# Minibinder substitutions against a bacterial RNA methyltransferase family protein

A tryptophan, lying a helical turn from an arginine, was the most distinctive residue of this site. The target was a bacterial RNA 2-O ribose methyltransferase substrate binding domain-containing protein, possibly just one domain of it.

Target sequence: MISQSKLKYYSSLLQKKYRRDEKKFLVEGKKLVEEGLQQNRYPCEIIFITNEFKENNEEFIFSSLRNFQFEIIRTIDFNRLCDTQQPQGIVAVFQIPLNDEQPKLVSRKIIYLEEIADPGNLGTIIRTCDWFGYSQILLSKNCVELFNPKVIRASMGSLFHLSVSENVELPFLLSLKKLGFEILCSDLEGKIFSEIEKPEKVILCFSSEADGPSSALVAASDYQITIPKTCPTARQEGNAESLNVASASAILLNYFS

The starting design was a 90-residue minibinder with two helices joined by a loop: GRRIRRRLRRERESLREFARHLRAAIALEADRIAFLIEEAESGSGSDPDEDQEEIREAFRELMRLIRLLARVMMEEFFAELFEEEEERRR

Backbone model:
Amino acid sequence: MISQSKLKYYSSLLQKKYRRDEKKFLVEGKKLVEEGLQQNRYPCEIIFITNEFKENNEEFIFSSLRNFQFEIIRTIDFNRLCDTQQPQGIVAVFQIPLNDEQPKLVSRKIIYLEEIADPGNLGTIIRTCDWFGYSQILLSKNCVELFNPKVIRASMGSLFHLSVSENVELPFLLSLKKLGFEILCSDLEGKIFSEIEKPEKVILCFSSEADGPSSALVAASDYQITIPKTCPTARQEGNAESLNVASASAILLNYFS
Amino acid sequence: GRRIRRRLRRERESLREFARHLRAAIALEADRIAFLIEEAESGSGSDPDEDQEEIREAFRELMRLIRLLARVMMEEFFAELFEEEEERRR
């Protein structure tokens, strides 16, 4: 039986402040927990499960959890650890490694996300990057927190596959230009992506749909790029139901991949 | 003539390239829909009404991608026909 002190400590990780201070985050759900354990990008500290989950998932526990520390707790205590309304009965605590002052370069193809505030969009873009083989994402200061439970779920496990660095500012991107990187920012206007010769080293930048790229990012960029607006329509509001930022980014990400 | 044919060829090739990337985006959105359905069936999502709305929106996005692909493919087809007609006029 879990102590109330321990339960209070781990349930505090539902709040951004405590995730930041403790350098830990929660992952809810069998599939996402399994992905996190298999990838081992973030060390697993402990796993909590309910008796119902144990009774219904004995093979999973035997095969996937046997090398990890887990505790069976009462459903009433377990519910204090959950972000979802219908929890599956498994949640894991992962540790966030110590942050370096500067991101380490691990790829010649870097994705920069500027002010992506919607957790669904951020998670989906992370999934999209993983899908097309990108391995390094840099997030600007005003993005939604990477370890927000909604971001983790929307990434469909891709968070565990990629190098994602938070709070990366434009001076760092400019420093990469000295190493031969070209900066391409996505916008409603710009060169059609197929007209751009693919750089050997590239930073692809995507920004919020509402505001587009900041003037500072545009000024730092070598090119603004766009996807074709295939046909004008009689209704511009029909194009307001255009592709969301994640779907639009997929077209560009596949081209440059 | 020759200048017109080169322009039509570049247009056709650009449309073909765009269609290729649209197909990749469609595959990705289909994968996301499958994931959302599995999450809803296993009980790991939000409440059932929110899960259904998320799935419906994902299908709407897939349909937008498919309609765009169809339009691009039709434009590519007409570009090919105009290129062939221009060759016959030589």

All complex structures were predicted, and every effect on binding was computed from them rather than measured. Substitutions always refer to the binder.

## The helical faces and the connecting loop

The first mutant was D31T/V72Y. Binder D31, in helix 1, had formed a salt bridge with target R127 and rested against W131, while V72, in helix 2, had no steady partner. The result was a large predicted loss against the starting design. T31 only grazed R127, whereas Y72 lay against target P228, T230, C231 and P232 and hydrogen-bonded to the T230 backbone. The missing salt bridge may have outweighed these additions, though neither substitution was tested alone.

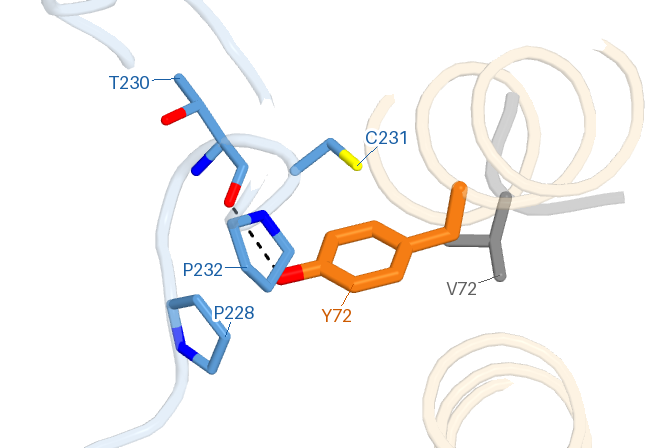
V72Y beside target P228, T230, C231 and P232, with the old side chain in gray, the new one in orange and target residues in blue. Dashes in these pictures mark polar contacts in a single prediction; some don't hold up in repeat predictions, and the text doesn't count them.

A24I/D31M/R64Q changed the same aspartate, along with A24, which had touched target F132 and N254, and R64, which had lain against target E241. It too gave a large predicted loss. I24 kept only N254, M31 met W131 without a salt bridge, and Q64 scarcely reached E241. Removing charges that complemented the target was a plausible cause.

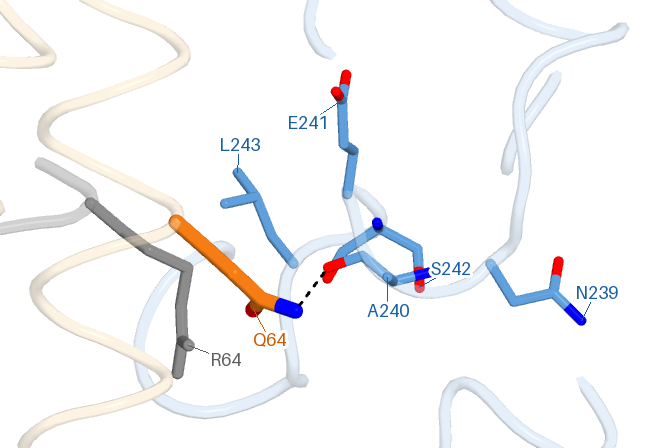
R64Q with the target loop from N239 to L243.

In E17W/E61L/R64Y, the first position had contacted target Y255. On helix 2, E61 had met target L243 and hydrogen-bonded to S247 and the N244 backbone, while R64 had touched target E241. A large predicted loss followed. The binder could not be placed reliably, so its new contacts were unknown, although leucine could not have supplied the glutamate's side-chain hydrogen bonds.

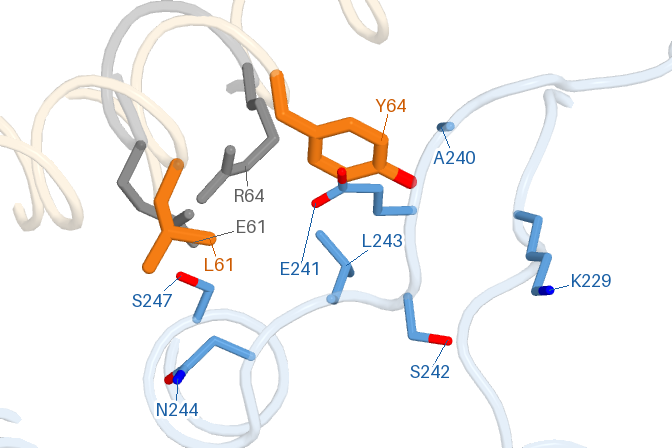
E61L/R64Y near target E241, L243, N244 and S247.

F18L/A25R/G43D replaced a helix 1 phenylalanine seated against target F193, P228 and I251. Binder A25 had brushed target A250 and I251, and G43, in the loop, had skimmed target Q86 to Q88. The predicted loss was large, and the binding mode was uncertain. A smaller side chain at 18 may have underfilled the nonpolar patch, or arginine may have been too bulky at 25.

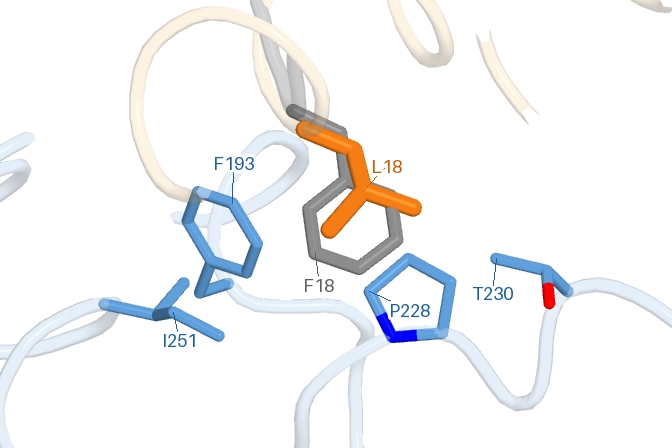
F18L, laid onto the earlier design's pose, with target F193, P228, T230 and I251.

L22E/L28I altered two helix 1 leucines: L22 had touched target I251, and L28 target T128 and W131. This pair produced a large predicted loss. No dependable arrangement of the complex emerged. A charge placed against isoleucine seemed the likelier problem, but the altered branching at 28 could also have mattered.

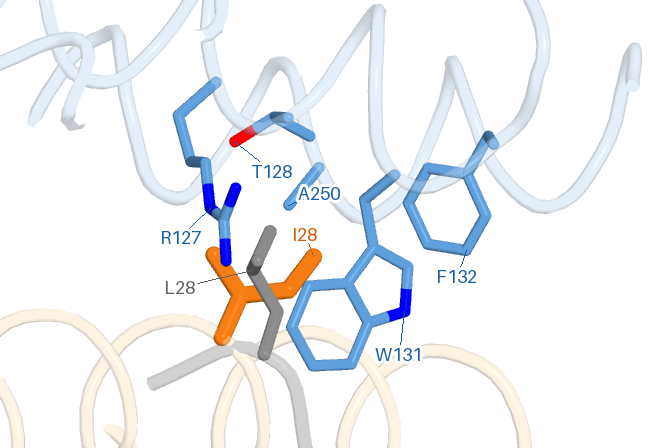
L28I among target R127, T128, W131, F132 and A250.

Farther along helix 1 came A27M/F35Q/E38K. F35 had rested on target M156, while A27 and E38 had made only glancing contact with target W131 and K31, respectively. The mutant showed a predicted loss. Q35 still reached M156, but M27 and K38 had no steady partners. Binder A24, L28 and D31 also lost packing against target F132, T128 and W131, respectively, suggesting a less snug helix despite new contacts elsewhere.

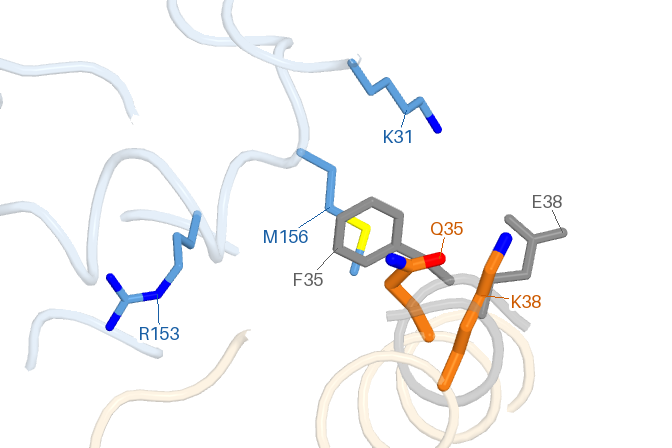
F35Q/E38K with target K31, R153 and M156.

G43D/E61Q/L65G changed the loop glycine near target Q86 to Q88, the glutamate bonded to target N244 and S247, and a leucine lying on target L243. A predicted loss resulted. D43 found no stable contact, Q61 touched N244 without the hydrogen bonds, and G65 hardly reached L243. Helix 2 probably lost both polar and nonpolar support, and glycine may have made it less stable.

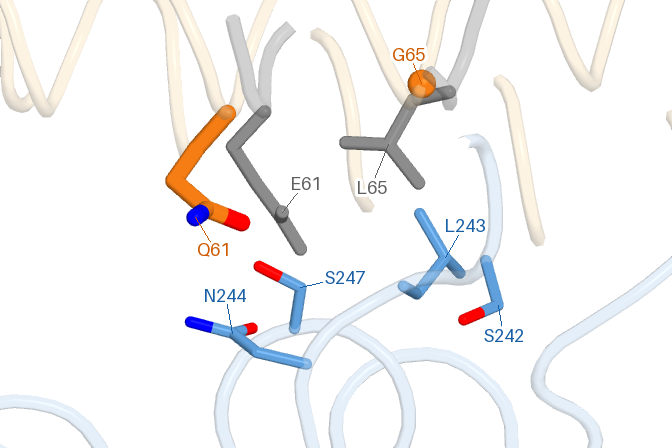
E61Q/L65G facing target S242, L243, N244 and S247.

R20T/A24I/D31F replaced an arginine that had grazed target N254, the alanine next to target F132 and N254, and the aspartate at target R127 and W131. This was also a predicted loss, leaving the starting design as the best design so far. I24 retained both neighbours, but neither T20 nor F31 engaged the target steadily. The result again hinted that R127 favored an acidic partner.

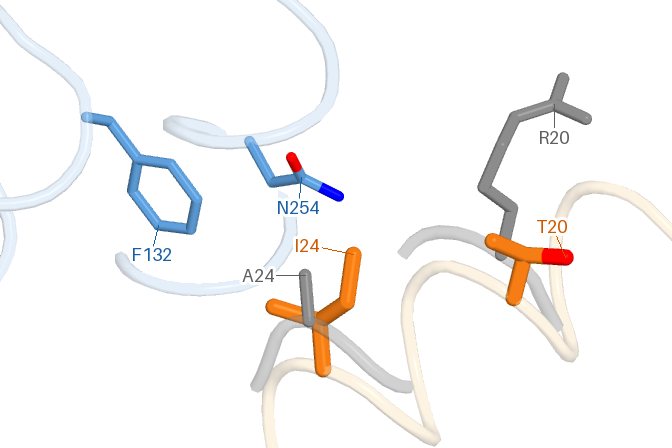
R20T/A24I beside target F132 and N254.

## The F193 patch and the arginines along helix 1

In S14F/S46G, both serines had been marginal contacts, S14 in helix 1 with target S194 and S46 in the loop with target Q86. The mutant delivered a predicted gain and became the best design so far. F14 spread across target I192, F193, S194 and P232, and binder E11 gained a salt bridge with target R235. Since G46 merely brushed target Q85, the ring's coverage of nonpolar surface was the likelier explanation, though it was not isolated. Both substitutions were carried forward.

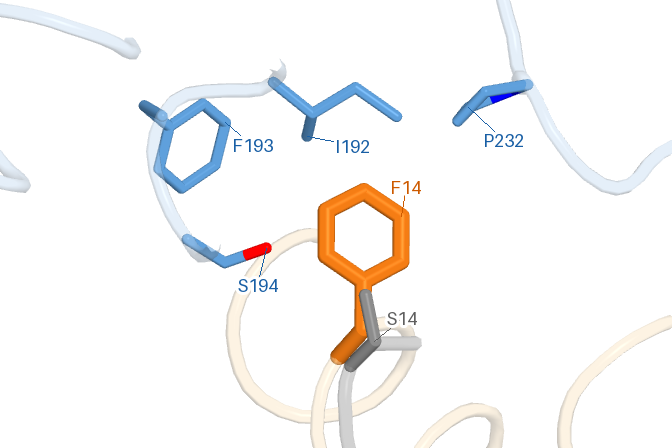
S14F with target I192, F193, S194 and P232.

S44A/L68F/E75G was built on that design. There, S44 had hydrogen-bonded to target Q88 and R153, L68 had contacted target T230, C231 and L243, and E75 had met target A234 and formed a salt bridge with R235. The combination brought a predicted loss. A44 touched target T84, F68 lay against target A240 and L243, and G75 kept only faint contacts. Binder E11 also lost its bridge to R235, and F14 and F18 left target P232, so a looser hold on this target loop may have been responsible.

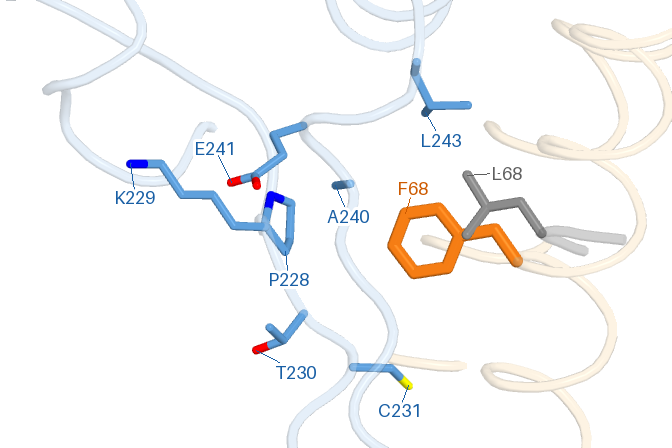
L68F near target T230, C231, A240 and L243.

H21L/D31E/E39D ran along helix 1. H21 had sat among target F193, I251, N254 and Y255, hydrogen-bonding to N254. D31 had paired with target R127 beside W131, and E39 had only skimmed target Q88 and R153. The outcome was a predicted gain, and all three entered the best design so far. The binder shifted: L21 kept the histidine's neighbours without the hydrogen bond, E31 preserved the R127 bridge and touched target M156, and D39 formed a salt bridge with R153. Leucine's fit to a largely nonpolar pocket and the added charge pair could each have contributed.

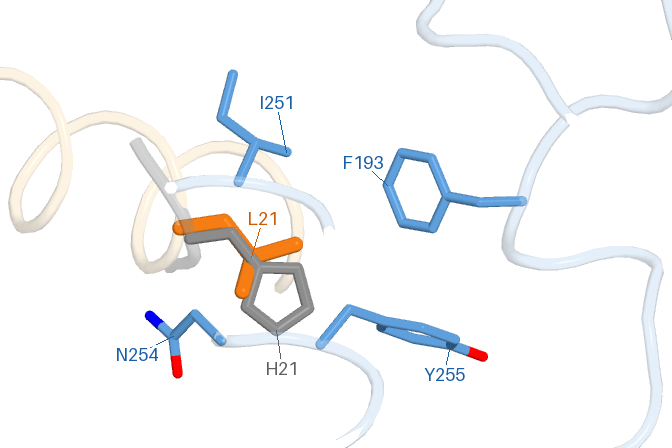
H21L among target F193, I251, N254 and Y255.

E29Q/E31W/L65A exchanged the new glutamate at target R127 and M156, together with E29, which had brushed target S247, and L65, which had rested on target L243 and S247. It registered a predicted loss. Q29 remained peripheral, W31 lay against R127 and W131 with no charge to offer, and A65 scarcely met L243. Aromatic packing apparently did not replace the salt bridge, although shortening residue 65 was another possible cause.

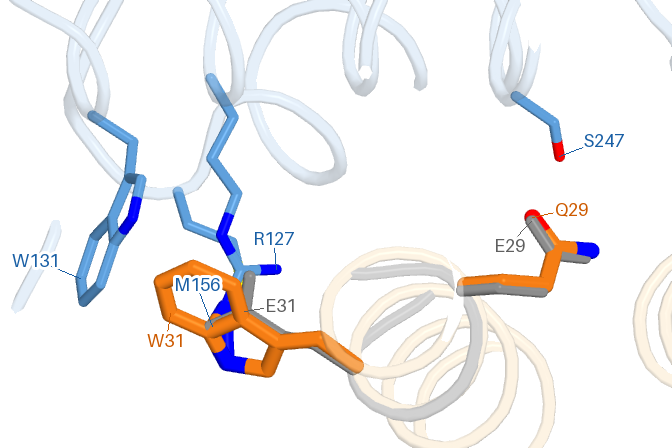
E29Q/E31W with target R127, W131, M156 and S247.

Before E17W/F18M/L68W, E17 had touched target Y255, F18 had sat against target F193, I227 and P228, and L68 had loosely bordered target P228 to T230 and L243. The mutant suffered a large predicted loss. W17 reached target S194 and Y255, and W68 met target I227, C231, L243 and I251. However, M18 retained only F193, and binder F14 and L22 lost target I192 and I251, respectively. The added bulk may have displaced packing that helix 1 already provided.

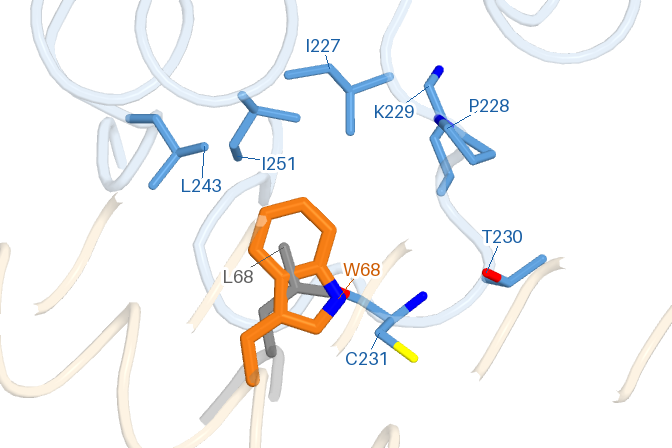
L68W near target I227, C231, L243 and I251.

F14Y/L21F/A25G modified the ring lying on target I192, F193, S194 and P228, the leucine in the pocket by target I251 and Y255, and the alanine grazing target A250 and I251. These modest chemical changes caused a large predicted loss. With no trustworthy placement of the binder, contacts could not explain it. Crowding at 21 or a helix loosened by glycine were possibilities.

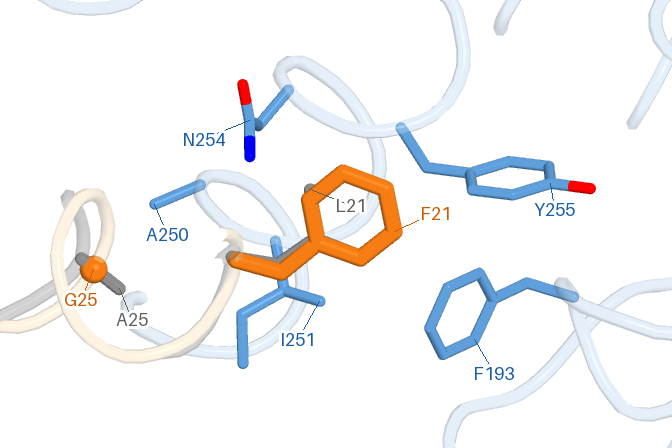
L21F/A25G with target F193, A250, I251, N254 and Y255.

## The end and middle of helix 1

F35V/L36N/S42R lay toward the binder's loop. F35 had covered target R153, A154 and M156, and L36 had just reached target K150. S42 had touched target T84 and made backbone-to-backbone hydrogen bonds with Q85 and Q86. A predicted gain made this the best design so far, with all three substitutions retained. V35 kept only M156 and N36 had no steady partner. R42 preserved the serine's contacts, added packing against target Q86 and Q88, and made another hydrogen bond to the Q86 backbone. Binder R32 also gained a salt bridge with target D118. A closer fit to the glutamine-rich loop may have helped, but the individual effects were not separated.

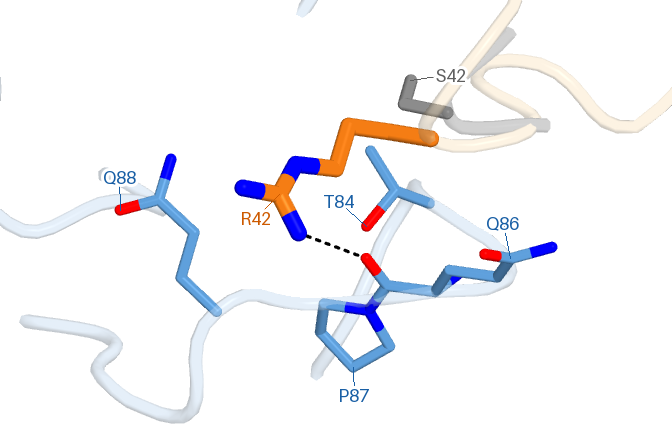
S42R beside target T84, Q86, P87 and Q88.

L21F/A25V/R64Y changed the leucine among target F193, I251, N254 and Y255, the alanine close to target S247, A250 and I251, and the arginine on target E241. The predicted loss was large, and the complex had no well-defined arrangement. Larger side chains at 21 and 25 might have held helix 1 off the target, though R64Y had also appeared in an earlier mutant that could not be placed.

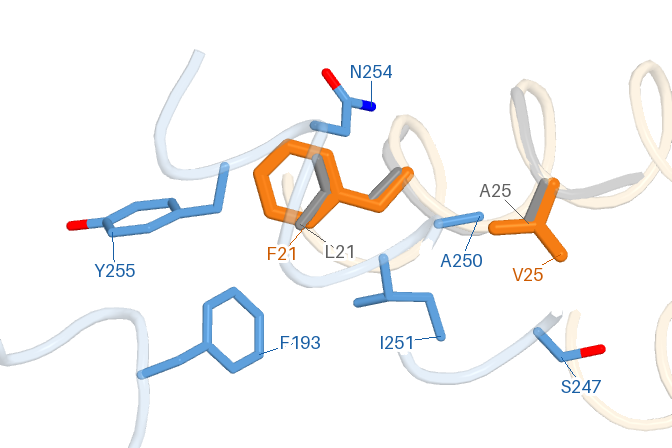
L21F/A25V facing target F193, S247, A250, I251, N254 and Y255.

In E11A/R32H/S44A, E11 had only brushed target P232, and S44 had hydrogen-bonded to target R153. R32 had bridged to target D118, lain against G120, N121 and T124, and hydrogen-bonded to N121. Predicted binding was essentially unchanged, and the substitutions were not kept. Only faint contacts remained: A11 with target T233, H32 with target G120 and T124, and A44 with target D83, T84 and R153. The contacts did not explain this tolerance, but the lost polar interactions may have added little net benefit.

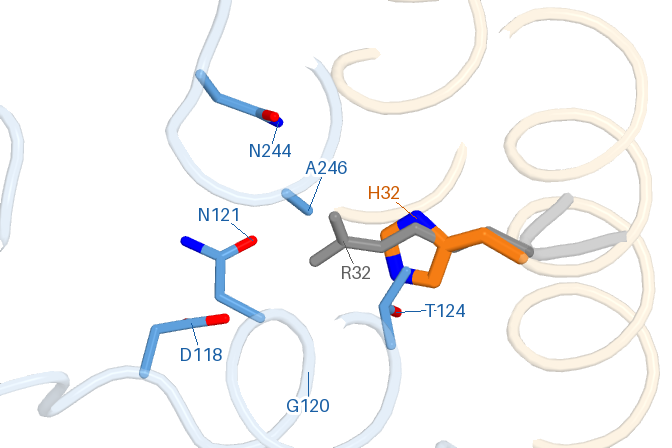
R32H near target D118, G120, N121 and T124.

## The whole interface

The best design overall carried S14F/H21L/D31E/F35V/L36N/E39D/S42R/S46G. It showed a large predicted gain over the start, with a confidently modelled interface.

Final sequence: GRRIRRRLRREREFLREFARLLRAAIALEAERIAVNIEDAERGSGGDPDEDQEEIREAFRELMRLIRLLARVMMEEFFAELFEEEEERRR

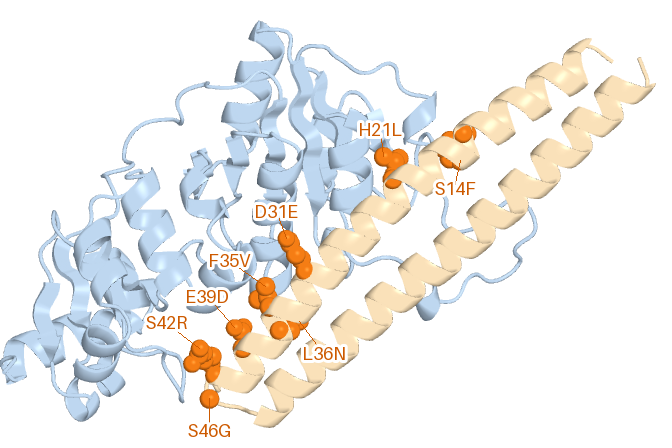
The final complex, with the target in pale blue, the binder in pale orange and side chains that differ from the start as orange spheres.

The predictions favored a nonpolar stripe along binder helix 1. It comprised phenylalanines at 14 and 18 around target F193, leucines at 21 and 22 against target I251, and leucine at 28 beside target W131. Farther along, they favored acids at 31 and 39 opposite target R127 and R153, and arginine at 42 against the target's T84 to Q88 loop. Valine sufficed at 35, and the contacts of R32 and S44 appeared dispensable. On helix 2, the preferred designs kept E61 for hydrogen bonds to target N244 and S247, R64 near target E241, and L65 on target L243.

Because every mutant combined substitutions, these preferences remained inferences. The predictions disfavored mutants that removed the acid at 31, replaced F18 or the small A25, put phenylalanine at 21 or a charge at 22, or shortened L65. Those with new aromatic residues at 17, 64, 68 or 72 also fared poorly, even when the rings made additional contacts.